Mutating a minibinder against a signal peptide-containing protein

The target was a signal peptide-containing protein.

Target sequence: MRFIFLFISAISIQCYAASEAMELHYCETVKKAASGVMDARQHEVPAKELHDIANHLEEQQAKKLYQELIKSAYSSKLFEDPLIKSKAVENFQTTWHEQCLAKELAKNI

Starting binder sequence: VKKAAKKIDKKAALIRIIEAIVKLVQLIMIRNGKSSSKKFEKLLKKLYKELKKKEEDEDEDEEEEEEA

Modelled complex:
């Protein structure tokens, strides 16, 4: 709940807080997408099924991001141990989350 | 038991992808100043229909959890 109470001063910080909140929410959603894509990889969902989902997307930014997630996840090794599968999913989503945050902060500069 | 757990894991992964991707599209369109709830509903229905079709091809099992 602390992030809900981020202090916002009247004018300039409110503008930053609104933009920052959108970018945090966006990057959290990217993290969830990465988690799902690697989870699918580790559970042997055929890449075609994920590409079929991508082909339904008309919004090019989301489509490109999703295709990159698929390419990256499906270039990774398939692990047999369920604990290692879970670690692979966690590492993948964390990597993409951090990359997203770094990229969005660079836009503000 | 193991077979059922594998199908549940695959289904869960695809649902997670669909939910995240639809949300991602929504956030991008809002950021670009383009907001249409009708397009989001159509996309969600289309993706869910595709998921249901693939479940039928893969012998859908009832929801079960495998115990370790």
């Amino acid at each position: 709940m602390r992030f809900i109470f981020l202090f916002i001063s009247a004018i300039s910080i409110q503008c930053y807080a609104a933009s920052e909140a959108m970018e945090l929410h966006y990057c959290e959603t990217v993290k969830k997408a990465a988690s799902g894509v690697m989870d699918a990889r580790q559970h042997e969902v055929p890449a075609k099924e994920l590409h079929d989902i991508a082909n339904h997307l008309e919004e090019q930014q989301a489509k490109k991001l999703y295709q990159e997630l698929i390419k990256s996840a499906y270039s990774s090794k398939l692990f047999e141990d369920p604990l290692i599968k879970s670690k692979a999913v966690e590492n993948f989503q964390t990597t993409w989350h951090e990359q997203c945050l770094a990229k969005e902060l660079a836009k503000n500069i | 038991v193991k077979k059922a757990a594998k199908k549940i894991d695959k289904k869960a992964a695809l649902i997670r992808i669909i939910e995240a991707i639809v949300k991602l599209v929504q956030l991008i369109m809002i950021r670009n100043g383009k907001s249409s709830s009708k397009k989001f509903e159509k996309l969600l229905k289309k993706l869910y229909k595709e998921l249901k079709k693939k479940e039928e091809d893969e012998d859908e099992d009832e929801e079960e959890e495998e115990e370790a």

All structures and binding outcomes here came from computation, not from experiment.

The first variant changed binder lysine 10 to valine and isoleucine 21 to methionine. Lys10 had rested on target Val45, and Ile21 on target Leu57 and Tyr66. The result was a predicted loss. No reliable binding arrangement emerged, so contacts could not explain it, and the starting design remained the parent.

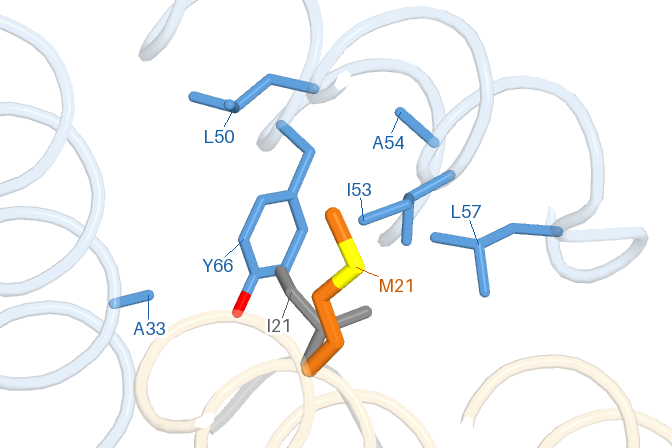
Isoleucine 21 to methionine near target Leu57 and Tyr66, with the old side chain gray, the new one orange and target residues blue. Dashes in these pictures mark polar contacts in a single prediction; a bond that most other predictions lack is treated as absent in the text.

Next, alanine 20 to valine was paired with isoleucine 21 to proline. Ala20 had lain against target Lys32 and Ala33, and Ile21 against target Leu57 and Tyr66. The pair was predicted to diminish binding. The binder could not be placed with confidence, perhaps because proline, lacking a backbone amide hydrogen, disturbed its first helix.

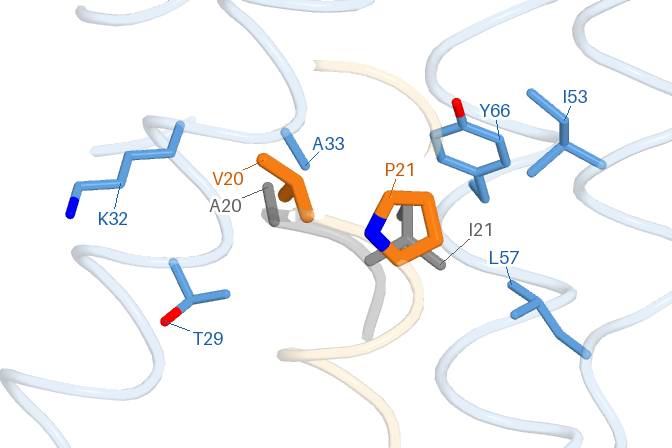
Isoleucine 21 to proline and alanine 20 to valine, near target Lys32, Ala33, Leu57 and Tyr66.

Lysine 10 to arginine and lysine 23 to glutamate replaced residues that had touched target Val45 and target His25 and Thr29, respectively. Predicted binding was essentially unchanged, and the parent stayed. Arg10 reached target His43 as well as Val45, and Glu23 formed a salt bridge with target Lys32. Contacts lost from the binder's second helix may have offset these additions.

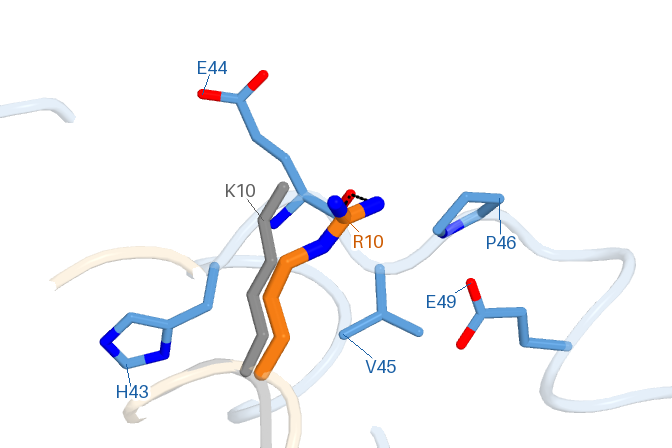
Lysine 10 to arginine beside target His43, Glu44 and Val45.

The fourth variant combined valine 1 to methionine, lysine 10 to arginine and lysine 54 to isoleucine. Val1 had no lasting partner, whereas Lys10 had touched target Val45 and Lys54 target Glu49. A predicted gain made this the new parent. Arg10 lay against target His43 and Val45 and hydrogen-bonded to the His43 backbone, Ile54 kept the Glu49 contact, and Met1 stayed free. The hydrogen bond plausibly helped, although no mutation was tested alone.

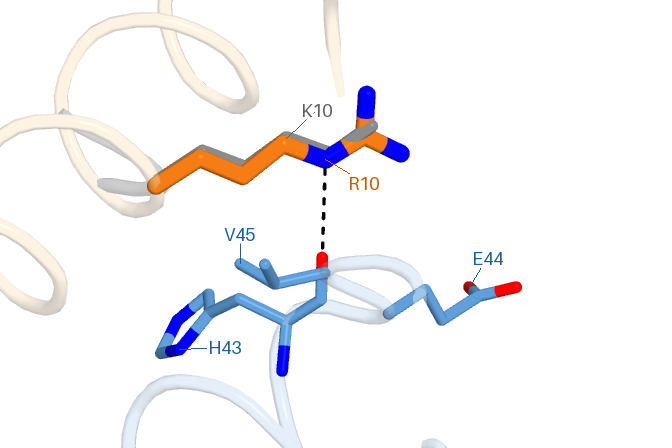
Lysine 10 to arginine, with target His43, Glu44 and Val45.

Isoleucine 17 to valine came with alanine 20 to asparagine. Ile17 had sat among target Gly36, Val37, Leu50 and Tyr66, and Ala20 beside target Lys32 and Ala33. Predicted binding held about level, and neither mutation was kept. The shorter Val17 retained only Gly36 and Leu50, while Asn20 hydrogen-bonded to the backbone of target Lys32, possibly compensating for the lost packing.

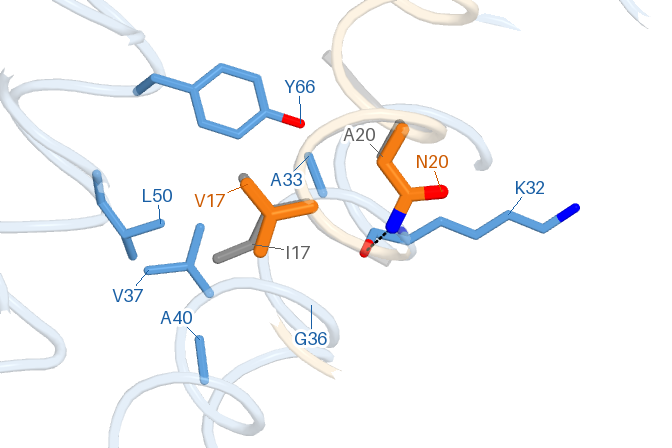
Isoleucine 17 to valine and alanine 20 to asparagine, near target Lys32, Gly36 and Leu50.

Another variant changed arginine 10 to lysine and alanine 20 to lysine. Arg10 had engaged target His43 and Val45, and Ala20 target Lys32 and Ala33. This brought a predicted loss. Lys10 touched target Glu44 and Val45 without the backbone hydrogen bond, and Lys20 kept alanine's partners but put a positive charge near target Lys32. Either change could have been costly.

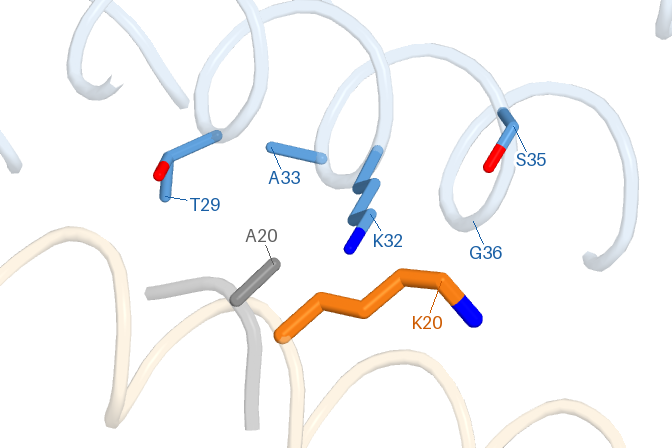
Alanine 20 to lysine beside target Lys32 and Ala33.

Leucine 14 to isoleucine, isoleucine 18 to glutamate and isoleucine 28 to valine were tried together. Leu14 had only grazed target Val45, Glu49, Leu50 and Ile53. Ile18 had leaned on target Ile53, and Ile28 on target Tyr26, Glu59, Gln61 and Ala62. The predicted loss was large, with no dependable model of the complex. A carboxylate beside the nonpolar target Ile53 was one possible cause.

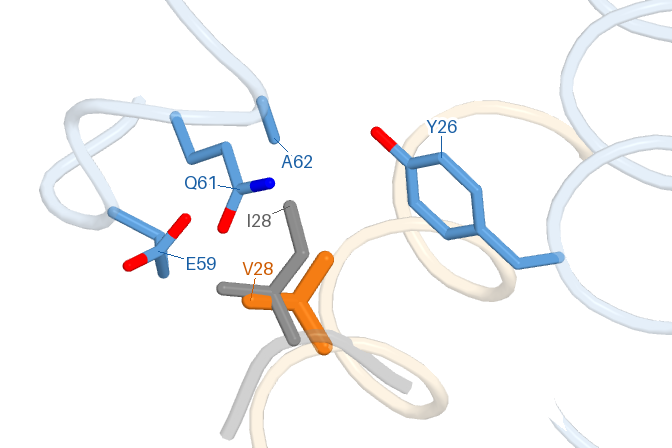
Isoleucine 28 to valine among target Tyr26, Glu59, Gln61 and Ala62.

The eighth variant carried isoleucine 28 to threonine, isoleucine 30 to glutamate and isoleucine 54 to leucine. Ile28 had occupied the site around target Tyr26 and Ala62, Ile30 had touched target Met22, and Ile54 target Glu49. These mutations were predicted to diminish binding. Thr28 held only target Glu59 and Gln61, and neither Glu30 nor Leu54 found a steady partner, suggesting that too much packing had been given up.

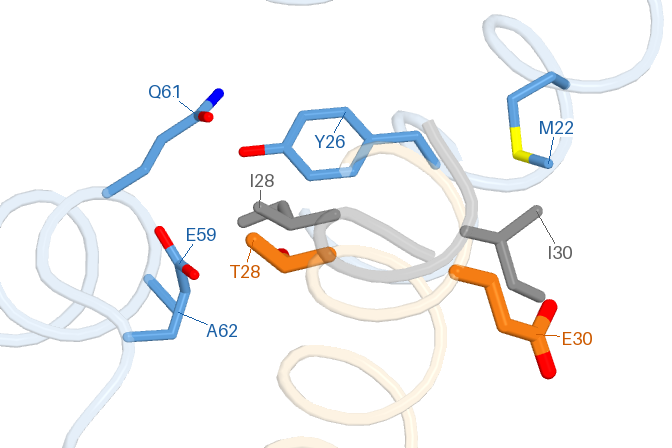
Isoleucine 28 to threonine and isoleucine 30 to glutamate, near target Met22, Tyr26 and Gln61.

Methionine 1 to phenylalanine was then joined by arginine 16 to phenylalanine and isoleucine 18 to threonine. Met1 had been free, Arg16 had formed a salt bridge with target Asp39, and Ile18 had touched target Ile53. A large predicted loss followed, and the binder's placement became uncertain. Removing a charge pair and a nonpolar contact together may have been responsible.

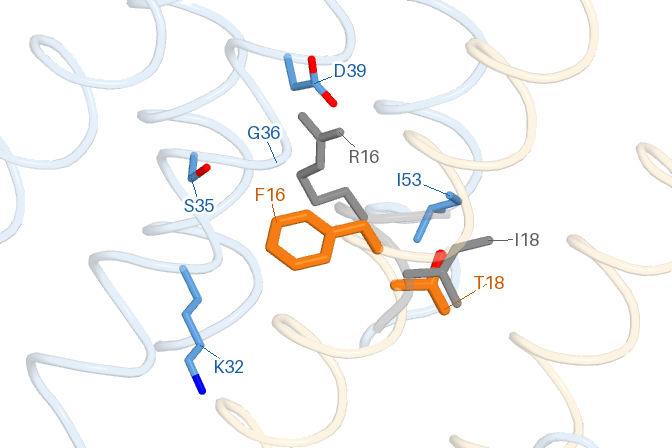
Arginine 16 to phenylalanine and isoleucine 18 to threonine, near target Asp39 and Ile53.

Methionine 29 to glutamate and aspartate 57 to lysine altered the margins of the interface. Met29 had brushed target Glu59, and Asp57 had made no persistent contact. The pair was predicted to boost binding and passed into the parent. Glu29 settled against target Glu59 despite their like charges, and Lys57 had no steady partner, so the contacts did not readily explain the result.

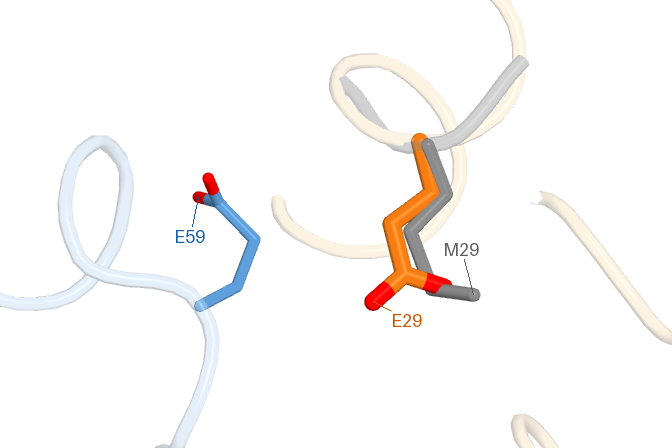
Methionine 29 to glutamate beside target Glu59.

The next variant combined isoleucine 21 to phenylalanine, arginine 31 to leucine and glutamate 50 to glutamine. Ile21 had touched target Leu57 and Tyr66, Arg31 had lain near target Lys107, and Glu50 had hydrogen-bonded to target His56 close to Asp52. The outcome was a large predicted loss. Phe21 added target Ala62 and Leu31 reached target Met22, but Gln50 only skimmed the surface. The lost hydrogen bond or the bulkier ring may have outweighed any relief of charge repulsion.

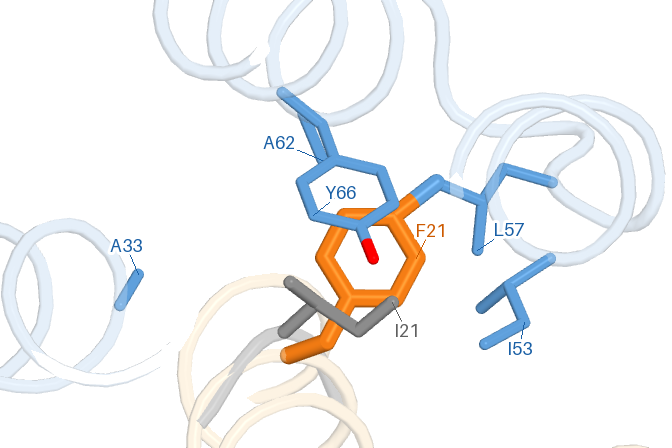
Isoleucine 21 to phenylalanine among target Leu57, Ala62 and Tyr66.

Aspartate 9 to tyrosine, leucine 24 to valine and isoleucine 54 to phenylalanine followed. Asp9 had touched target His43; Leu24, target Tyr26, Thr29, Ala62 and Leu65; and Ile54, target Glu49 and Ile53. The combination was predicted to boost binding greatly and became the parent. Tyr9 lay on target His43, Val24 kept target Thr29 and Ala62, and Phe54 covered target Pro46 and Glu49. The rings may have offered broader packing surfaces while the smaller valine let the helix settle, but their contributions could not be separated.

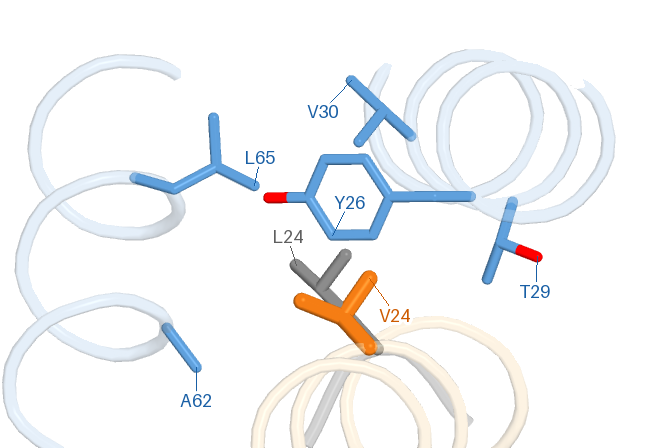
Leucine 24 to valine near target Tyr26, Thr29, Ala62 and Leu65.

Alanine 13 to glutamine was paired with isoleucine 28 to alanine. Ala13 had fitted against target Asp39 and Ala40, and Ile28 against target Tyr26, Glu59, Gln61 and Ala62. The predicted loss was large, and no trustworthy complex was obtained. Glutamine might have crowded a close approach between helices, while alanine might have left a hollow.

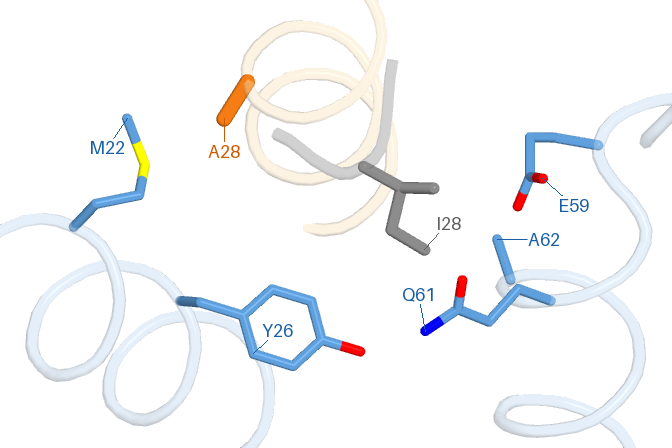
Isoleucine 28 to alanine, superimposed on the parent's pose, near target Tyr26, Glu59, Gln61 and Ala62.

A further variant made the changes alanine 20 to asparagine, valine 24 to leucine and isoleucine 28 to leucine. Ala20 had touched target Lys32 and Ala33, Val24 target Thr29 and Ala62, and Ile28 its site beside target Tyr26. Together they were predicted to diminish binding sharply. Asn20 again bonded to the target Lys32 backbone, Leu24 added target Tyr26 and Tyr66, and Leu28 kept isoleucine's partners. However, binder Arg10 lost its hydrogen bond and binder Ala13 and Ile17 lost some packing, suggesting that the helix had shifted.

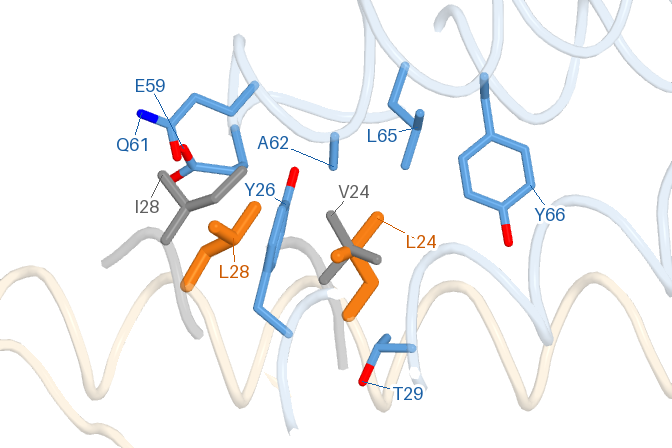
Valine 24 to leucine and isoleucine 28 to leucine, near target Tyr26, Thr29, Ala62 and Tyr66.

Leucine 27 to valine was tried with isoleucine 28 to leucine. Leu27 had spanned target Met22, His25 and Tyr26, and Ile28 the adjoining site. This gave a large predicted loss. Val27 fell short of target Met22, and binder Glu29 left target Glu59, although Leu28 again kept the same neighbors. Side-chain shape probably mattered here, but neither mutation could be singled out.

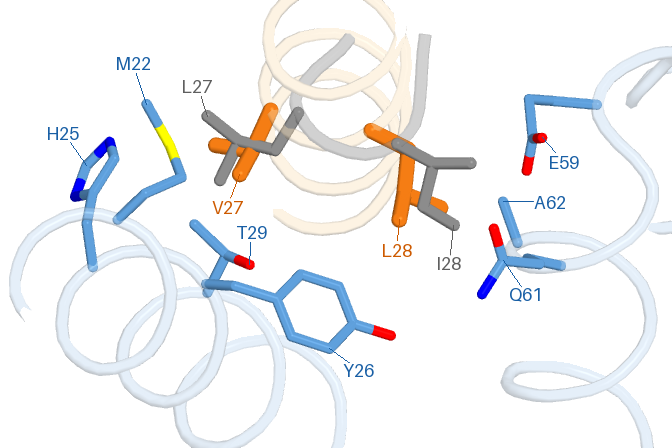
Isoleucine 28 to leucine and leucine 27 to valine, near target Met22, His25 and Tyr26.

Lysine 6 to arginine, arginine 10 to proline and glutamate 50 to isoleucine were also combined. Lys6 had formed a salt bridge with target Glu44, while Arg10 and Glu50 had hydrogen-bonded to target His43 and His56, respectively. The variant was predicted to diminish binding greatly. Arg6 had no stable partner, Pro10 merely touched target His43 and Val45, and Ile50 rested on target Ile53 and His56. Lost polar interactions and a proline within the helix were both likely causes.

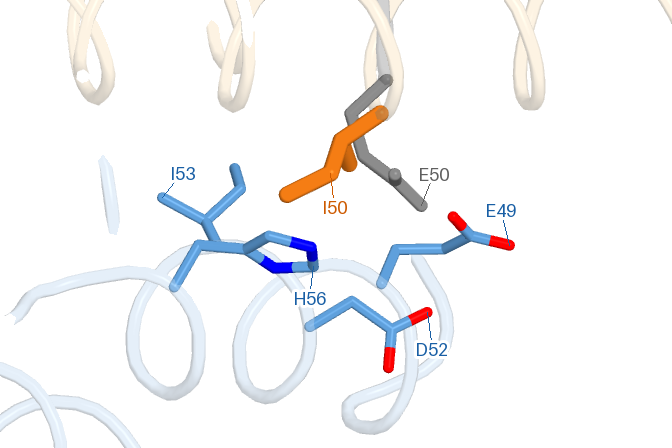
Glutamate 50 to isoleucine near target Asp52, Ile53 and His56.

The best design was the twelfth variant, a large predicted gain over the start with a confidently modelled interface. It had acquired Met1, Tyr9, Arg10, Val24, Glu29, Phe54 and Lys57.

Final binder sequence: MKKAAKKIYRKAALIRIIEAIVKVVQLIEIRNGKSSSKKFEKLLKKLYKELKKFEEKEDEDEEEEEEA

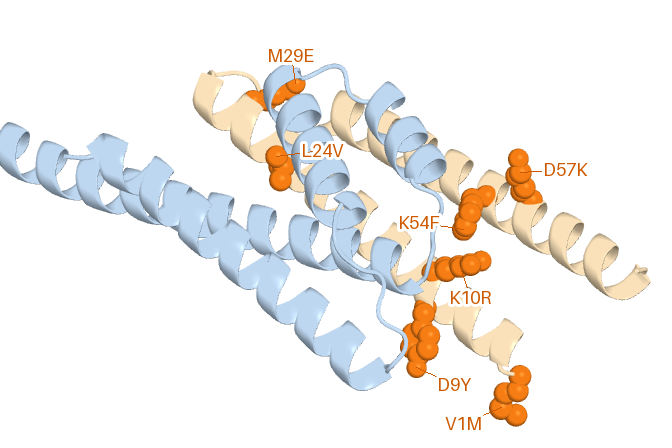
The final complex, with the target pale blue, the binder pale orange and side chains that differ from the start as orange spheres.

Against this target, the predictions favored a binder whose first helix presented a closely fitted nonpolar face: small alanines at 13 and 20, isoleucines at 17, 21 and 28, valine at 24 and leucine at 27. Positive residues flanked that face, with Lys6 pairing with target Glu44, Arg16 with target Asp39, and Arg31 with target Glu23 and Glu104, while Arg10 bonded to the target His43 backbone. On the second helix, Leu43, Leu47 and a hydrogen-bonding Glu50 gathered around target His56. Aromatic rings at binder positions 9 and 54 accompanied Val24 in the largest predicted gain.

Because mutations always came in groups, the cautions were inferences. Every variant that replaced binder Ile21, Ile28 or Glu50 showed a predicted loss, as did those with a polar residue at 18 or proline in the first helix. Extra contacts alone did not ensure a predicted gain, and the predictions favored preserving both the shape of the nonpolar face and the polar interactions around it.